# Mutating a nanobody against 7,8-dihydroneopterin aldolase

The surface this nanobody covers is a patch of helices and adjoining loops on 7,8-dihydroneopterin aldolase from a Dehalococcoidia bacterium. It mixes hydrophobic side chains with serines, aspartates and a lysine. All structures here are computed, and so is every judgment that a mutation raises, lowers or preserves binding.

Target sequence: MNPSDKIVLEGMQFYGYHGVHAEERVLGQSFIVDIEIVLDLRPAGLSDDIGDTLSYSVVYAIVKGEVEGPSKSLLESLAEGIAQKVISNDIVVSTTVRVRKANPPIKGAVVSTVGIEIYRTKNCDY

Starting nanobody: QVQLQESGGGLVQPGGSLRLSCAASGTSVVIYGMGWYRQAPGKERELVASILTDGYIKYAESVEGRFTISRDNVKNTLYLQMNSLKPEDTAMYYCRDFLYRSWGQGTQVTVSS

Structure prediction before any mutation:
Amino acid sequence: MNPSDKIVLEGMQFYGYHGVHAEERVLGQSFIVDIEIVLDLRPAGLSDDIGDTLSYSVVYAIVKGEVEGPSKSLLESLAEGIAQKVISNDIVVSTTVRVRKANPPIKGAVVSTVGIEIYRTKNCDY
Amino acid sequence: QVQLQESGGGLVQPGGSLRLSCAASGTSVVIYGMGWYRQAPGKERELVASILTDGYIKYAESVEGRFTISRDNVKNTLYLQMNSLKPEDTAMYYCRDFLYRSWGQGTQVTVSS
């Protein structure tokens, strides 16, 4: 396996109600998700069989379902849910998930976005 | 995780029909895409038919026009209607989800007089 092989989805945007503040949970906001998924892409490249890879549309549906699903207080929890569903796929080696808020609720702050990025692998020691 | 259970196999005469079902439990996976595979004795498992998240359907050339894949998102169930069966269709048939890449236990289809 080539450890550099990856599936990449960047800039996925969904409306959600995650946050600790009441206005976030009531009014909602846009969330931007980026994901990289490490797996060996050669089997699907040779077979042309969707069952030998993790399709972009499945990844998109996972992210959409998590962001548009039940509200979380923390971006860390949201990102963790996405990562855990992705790494449950048996051919996935690891994933990097970034979740950002476009309108961060930080009083007085001058920032474009705030967010978190996590990395998870099947050989988790937690 | 998901558990997949195939049913509907059996012994059928050439030219006959069978309908396979694959019930998924544990989580709703049919909307993420699924496929039917088969394995004849001494052969590798091969894709027979697949249906993707967006509804795009693909068939193996050997079954196109004779087999029809479908799904019921409410029942979380995948189907394979097999018509005009031939002895060459004899195999163990498996369903597979494309989210977790899980396999069912399989259901035997035997086409013989």
């Amino acid at each position: 396996m080539n450890p550099s092989d990856k599936i990449v989805l960047e800039g996925m945007q969904f409306y959600g109600y995650h946050g600790v503040h009441a206005e976030e949970r009531v009014l909602g906001q846009s969330f931007i998700v980026d994901i990289e998924i490490v797996l060996d892409l050669r089997p699907a490249g040779l077979s042309d069989d969707i069952g030998d890879t993790l399709s972009y549309s499945v990844v998109y549906a996972i992210v959409k379902g998590e962001v548009e699903g039940p509200s979380k207080s923390l971006l860390e929890s949201l990102a963790e849910g996405i990562a855990q569903k992705v790494i449950s796929n048996d051919i996935v080696v690891s994933t990097t998930v970034r979740v950002r808020k476009a309108n961060p609720p930080i009083k007085g702050a001058v920032v474009s976005t705030v967010g978190i990025e996590i990395y998870r692998t099947k050989n988790c020691d937690y | 995780q998901v558990q997949l259970q195939e049913s509907g196999g059996g012994l059928v005469q050439p030219g006959g029909s069978l309908r396979l079902s694959c019930a998924a439990s544990g989580t709703s996976v049919v909307i993420y895409g699924m496929g039917w595979y088969r394995q004849a004795p001494g052969k590798e498992r091969e894709l027979v038919a697949s249906i993707l998240t967006d509804g795009y359907i693909k068939y193996a050339e050997s079954v196109e026009g004779r087999f029809t894949i479908s799904r019921d998102n409410v029942k979380n169930t995948l189907y394979l209607q097999m018509n005009s069966l031939k002895p060459e269709d004899t195999a163990m048939y498996y369903c597979r989800d494309f989210l977790y890449r899980s396999w069912g236990q399989g259901t035997q289809v035997t086409v013989s007089s």

Numbering is sequential along each chain, with no antibody scheme applied. Every mutation is in the binder, and each step is built on and compared with the running best, initially the starting nanobody.

## Step 1: R101→Q

With R101→Q in CDR3, the predicted verdict for binding is no change. The arginine forms a salt bridge with target D90 and hydrogen-bonds to the target's G51 backbone. Glutamine gives these up but keeps the packing on target N89 and I91 and bonds to the backbone of target T53, while binder Y100 gains a backbone bond with D90. These replacements may offset the lost charge. R101 stays.

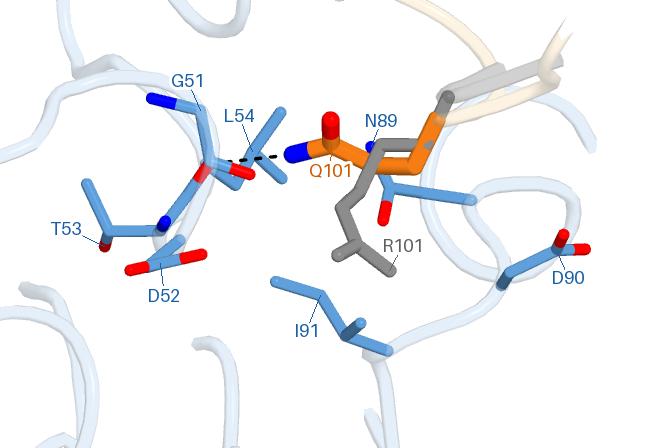
R101→Q near target G51, T53, N89, D90 and I91, with the old side chain gray, the new one orange and target residues blue. Throughout, dashed lines are the polar contacts of just the one model drawn; only those that persist from model to model count as bonds in the text.

## Step 2: L52→I and R101→Y

The variant with L52→I and R101→Y is predicted to bind less tightly than the running best. L52, in CDR2, rests against target I50, and isoleucine moves its branch closer to the backbone. Tyrosine swaps a flexible, charged chain for a rigid ring. The variant has no reliable pose to apportion the loss, and both mutations are dropped.

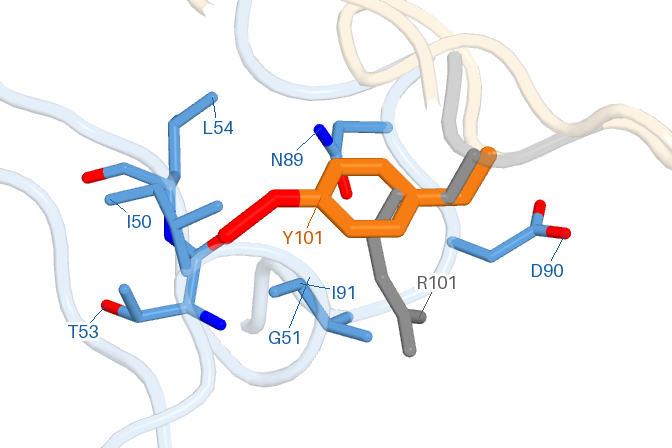
R101→Y near target G51, N89, D90 and I91.

## Step 3: R101→Y

R101→Y alone is expected to weaken binding, so it could account for the previous result. Again the model cannot place the binder with confidence. Since glutamine is tolerated, lost charge is an incomplete explanation; this spot between target loops may need a flexible polar chain. R101 stays.

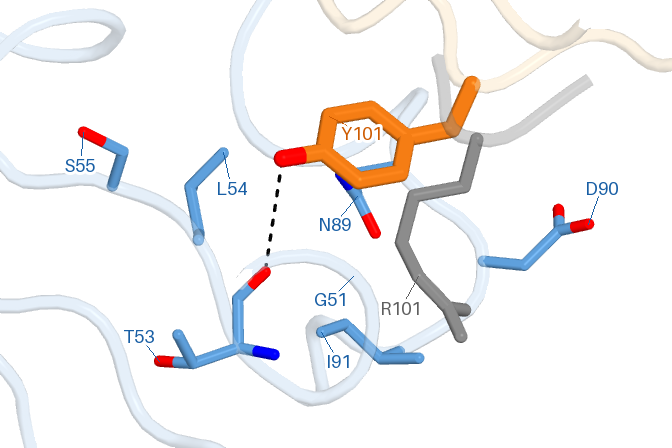
R101→Y alone, with target G51, T53, N89, D90 and I91.

## Step 4: Y100→F

Y100→F leaves predicted binding about unchanged. This CDR3 tyrosine only grazes target K85, S88 and D90, so its hydroxyl may matter little. The variant's pose is uncertain, which makes that reading tentative. Y100 is retained.

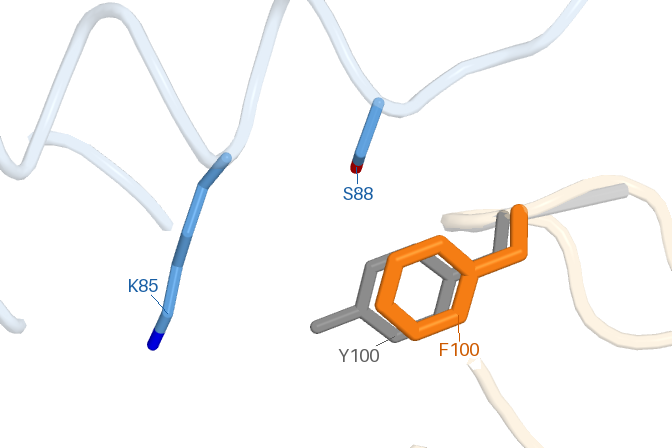
Y100→F beside target K85 and S88.

## Step 5: D54→Q

Under D54→Q, the modelled interface becomes stronger. The CDR2 aspartate has no lasting target contact, whereas glutamine hydrogen-bonds to the backbone of target S57. Its extra length and donor amide plausibly make this possible. Binder Y32 also gains packing on target I62, and binder T53 on target A61. This becomes the running best.

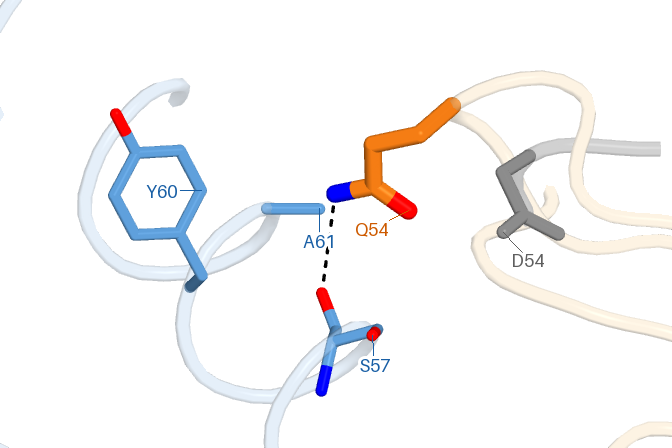
D54→Q near target S57, Y60 and A61.

## Step 6: T53→N and R101→L

If T53→N and R101→L are introduced, the computed verdict is a large impairment. Asparagine makes the CDR2 residue lying against target A61 more polar. Leucine can reproduce neither the arginine's salt bridge to target D90 nor its hydrogen bond to target G51. No dependable pose emerges, and either mutation could be responsible. Neither is kept.

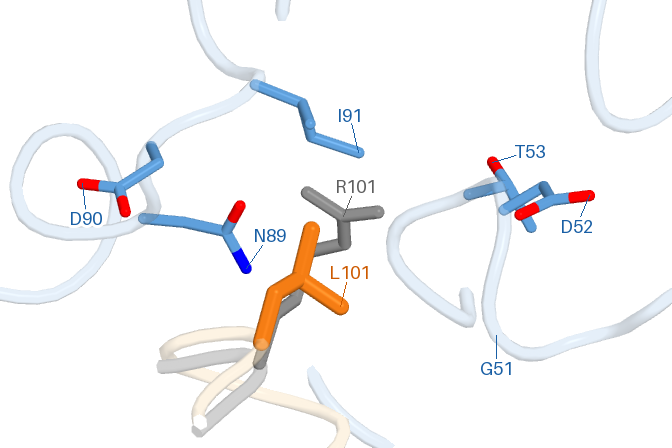
R101→L near target G51, N89, D90 and I91.

## Step 7: L52→I and F98→Y

The L52→I and F98→Y variant is predicted to bind less tightly than the running best. Both positions still touch target I50, and the CDR3 ring at 98 still covers target G51. Binder L47 gains packing on target D49 and binder K58 bonds to the target's D48 backbone, but binder T53 leaves target A61. The binder may be sitting differently, though the contacts do not clearly explain the loss. Both are discarded.

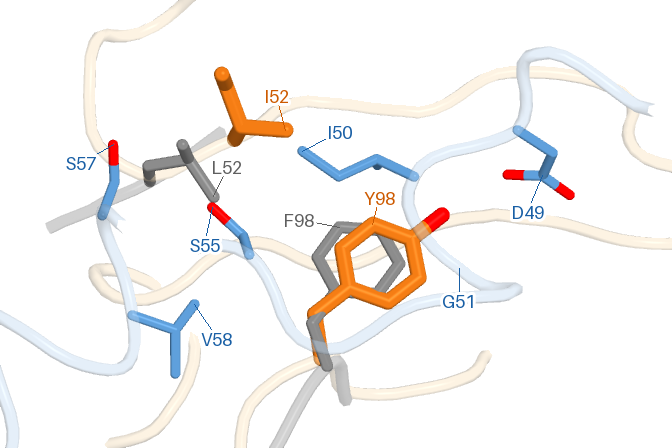
F98→Y and L52→I around target D49, I50, G51 and V58.

## Step 8: Y32→F

Y32→F is expected to weaken binding. This CDR1 tyrosine lies across V58, A61 and I62 of a target helix and hydrogen-bonds to target K85. Phenylalanine removes only the hydroxyl, suggesting that the polar tip helps anchor the ring, although no trustworthy pose is available to confirm it. Y32 stays.

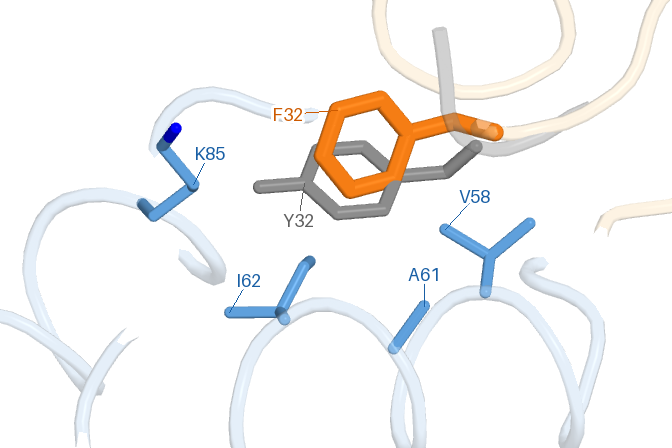
Y32→F against target V58, A61, I62 and K85.

## Step 9: S28→D and L52→M

Together, S28→D and L52→M strengthen predicted binding. Position 28, in CDR1, makes no consistent contact before or after, and methionine packs on target I50 as leucine does. A more flexible chain may fit I50 better, but the contacts do not show why the pair helps or which mutation matters. Both enter the running best.

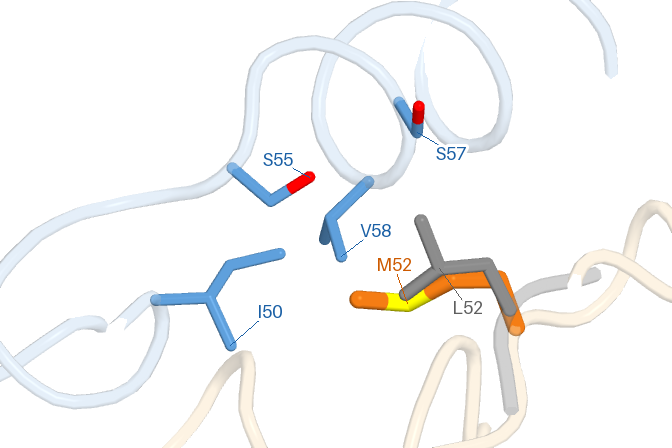
L52→M near target I50, S55, S57 and V58.

## Step 10: Y32→M and R96→N

Under Y32→M and R96→N, the modelled interface becomes much weaker. Methionine removes the flat ring covering target V58, A61 and I62. Asparagine is probably too short to replace the hydrogen bond from R96, in CDR3, to the target's G51 backbone. The pose is unresolved and the two effects cannot be separated. The running best stands.

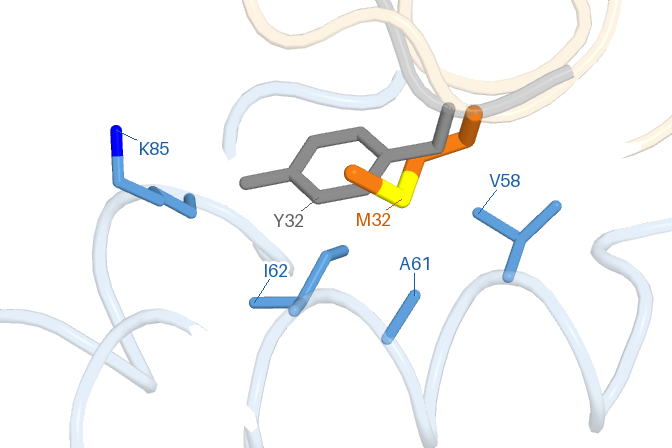
Y32→M near target V58, A61, I62 and K85.

## Step 11: R96→K and F98→Y

With R96→K and F98→Y, the predicted verdict is a large impairment. Lysine keeps the charge but lacks the arginine's broad donor group, which binds the target's G51 backbone. Tyrosine adds a hydroxyl to the ring against target I50 and G51. Disturbing two contacts on one loop may be too much, but there is no reliable pose to check. Both are dropped.

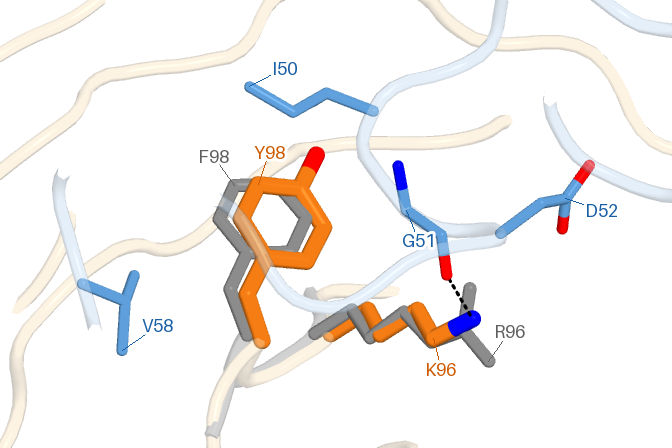
F98→Y and R96→K beside target I50, G51 and D52.

## Step 12: M52→E and G55→D

The variant carrying M52→E and G55→D in CDR2 is predicted to bind far less tightly than the running best. Glutamate still touches target I50 and adds hydrogen bonds to target S55 and S57, while position 55 of the binder stays out of steady contact. However, binder Q54 loses its bond to S57, and binder L99 loses target V58. Added negative charge near an acidic target loop, or the loss of glycine's flexibility, may outweigh the new bonds. Neither mutation is kept.

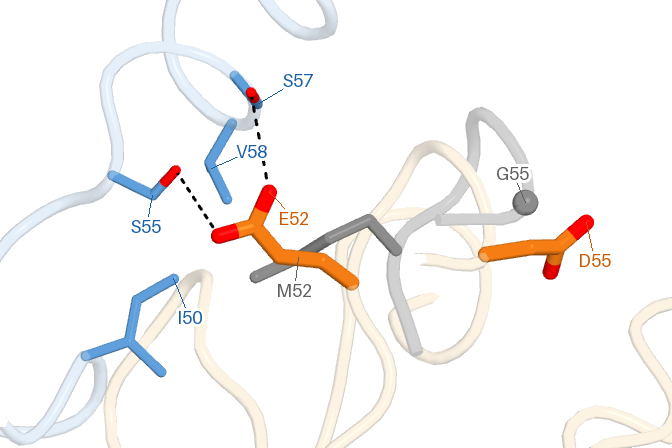
M52→E and G55→D with target I50, S55, S57 and V58.

## Step 13: M34→W

M34→W is expected to leave binding about as it is. Neither side chain at this CDR1 position makes sustained contact with the target, which fits the lack of effect despite the added bulk. The running best is unchanged.

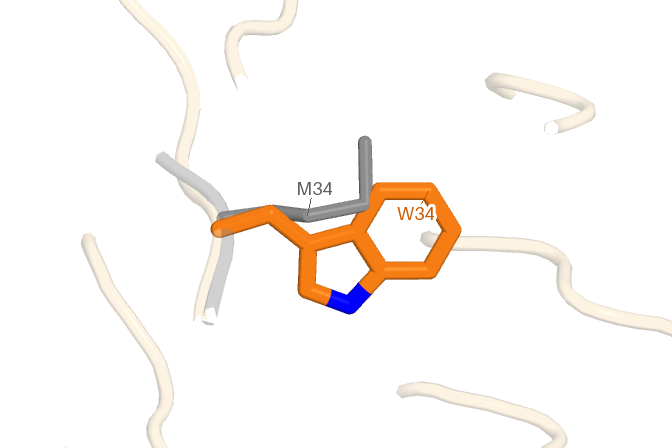
M34→W, with no target residue close enough to draw.

## Step 14: V29→S and M34→W

V29→S with M34→W strengthens computed binding. Neither CDR1 position touches the target steadily, before or after, but binder D28 now forms a salt bridge with target K85. Since M34→W alone is neutral, the serine probably drives the gain, perhaps by letting the loop shift, though it may need the tryptophan alongside. Both are carried forward.

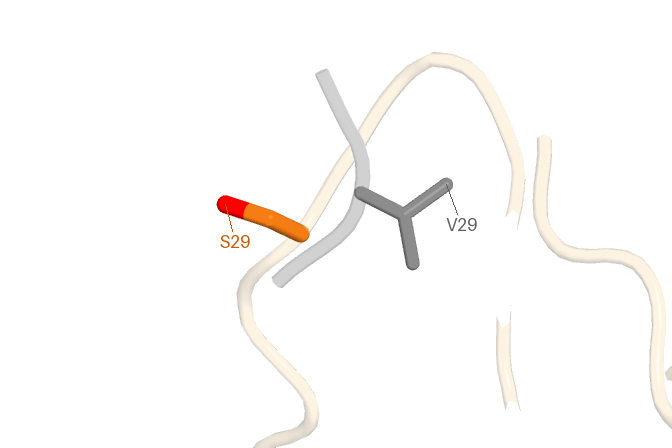
V29→S, with no target residue near enough to appear.

## Step 15: T53→M

Under T53→M, the predicted interface becomes stronger. In the running best, this CDR2 threonine no longer holds a steady contact, and methionine just brushes target A61. A longer nonpolar chain suits an alanine surface, but so light a touch explains the gain only partly. M53 joins the running best.

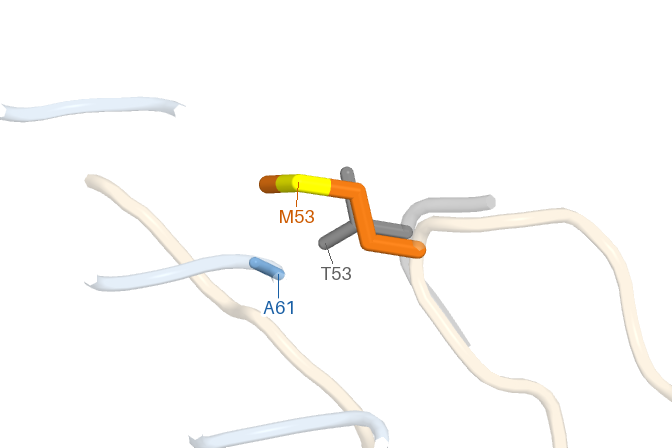
T53→M beside target A61.

## Step 16: F98→V

If F98→V is introduced, the computed verdict is a large impairment. The phenylalanine lies against target I50 and G51, where glycine's lack of a side chain lets a ring approach the backbone. Valine is likely too small to cover that surface, and the variant finds no convincing pose. F98 stays.

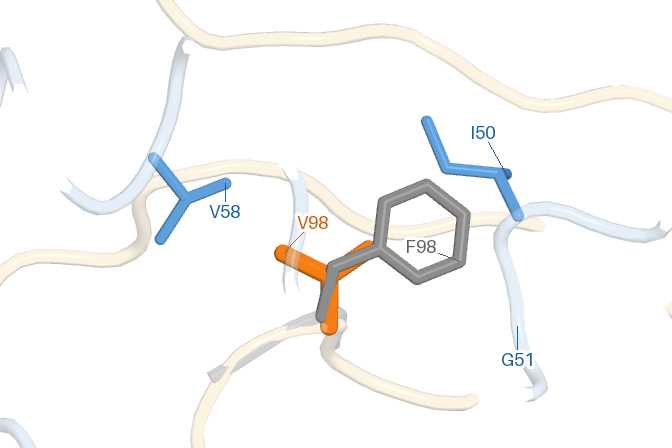
F98→V near target I50, G51 and V58.

## Step 17: L99→V and Y100→F

The L99→V and Y100→F variant is predicted to bind far less tightly than the running best, and its pose is uncertain. In CDR3, L99 packs against target V58 and I62 and makes a backbone hydrogen bond to target N89, while Y100 rests on target S88. Valine's shorter reach is the likelier cause, given the neutral Y100→F result in step 4, although that was on an earlier design. Both are discarded.

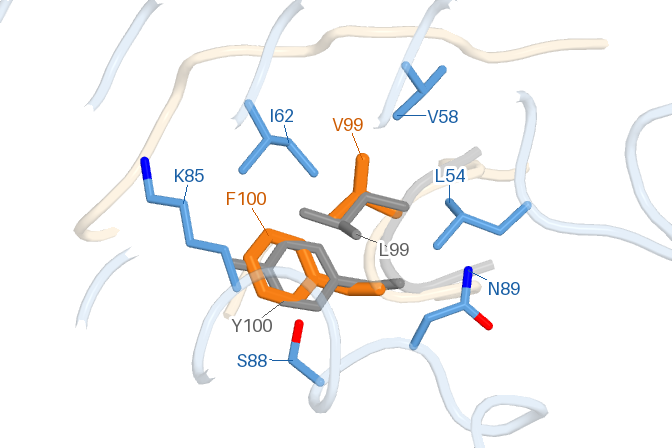
L99→V and Y100→F among target V58, I62, S88 and N89.

## Step 18: Y32→F and R96→Y

Y32→F with R96→Y is expected to weaken binding. F32 keeps the packing on target V58, A61, I62 and K85 but loses the hydrogen bond to K85. Y96 still bonds to the target's G51 backbone, as does framework Y37 of the binder now. The missing hydroxyl at 32 fits step 8, though losing the arginine may also contribute. Neither is kept.

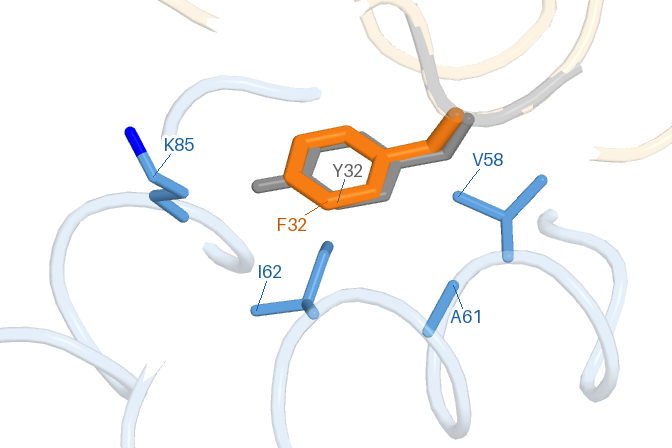
Y32→F with target V58, A61, I62 and K85.

## What the predictions favor

The best design overall is the one from step 15, carrying S28→D, V29→S, M34→W, L52→M, T53→M and D54→Q. It is predicted to bind far better than the start, and its modelled interface is confident.

Final nanobody: QVQLQESGGGLVQPGGSLRLSCAASGTDSVIYGWGWYRQAPGKERELVASIMMQGYIKYAESVEGRFTISRDNVKNTLYLQMNSLKPEDTAMYYCRDFLYRSWGQGTQVTVSS

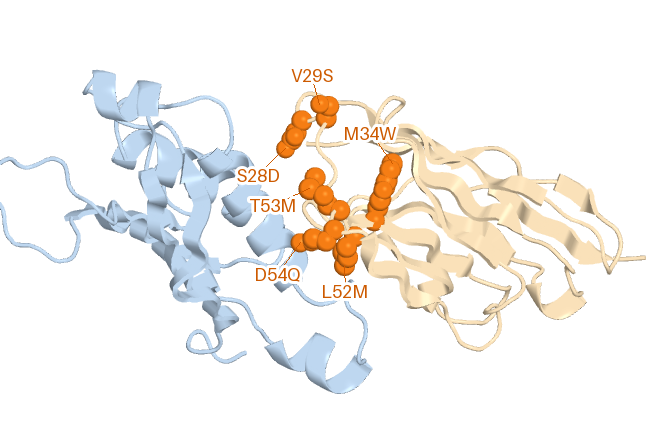
The whole final complex, with the target pale blue, the binder pale orange and side chains that differ from the start as orange spheres.

On the target helix bearing V58, A61 and I62, the predictions favor tyrosine at binder position 32, with its hydroxyl toward target K85, and leucine at 99. On the target's I50–G51 loop, they favor phenylalanine at 98, a hydrophobic chain such as methionine at 52, and arginine at 96 to reach the backbone. Binder Y37, never mutated, packs on and hydrogen-bonds to target D49. Near target N89, D90 and I91, position 101 suits a flexible polar chain, either arginine or glutamine.

Around this core, the models favor glutamine at 54 for the target's S57 backbone, methionine at 53 beside target A61, and aspartate at 28 facing target K85, accompanied by S29 and W34.

The predictions argue against shrinking F98, removing the Y32 hydroxyl or putting tyrosine at 101. Less certainly, because these mutations come only in pairs, they disfavor shortening L99, replacing R96, isoleucine at 52, tyrosine at 98, T53→N with R101→L, and acidic residues at 52 and 55, where even new hydrogen bonds do not rescue predicted binding.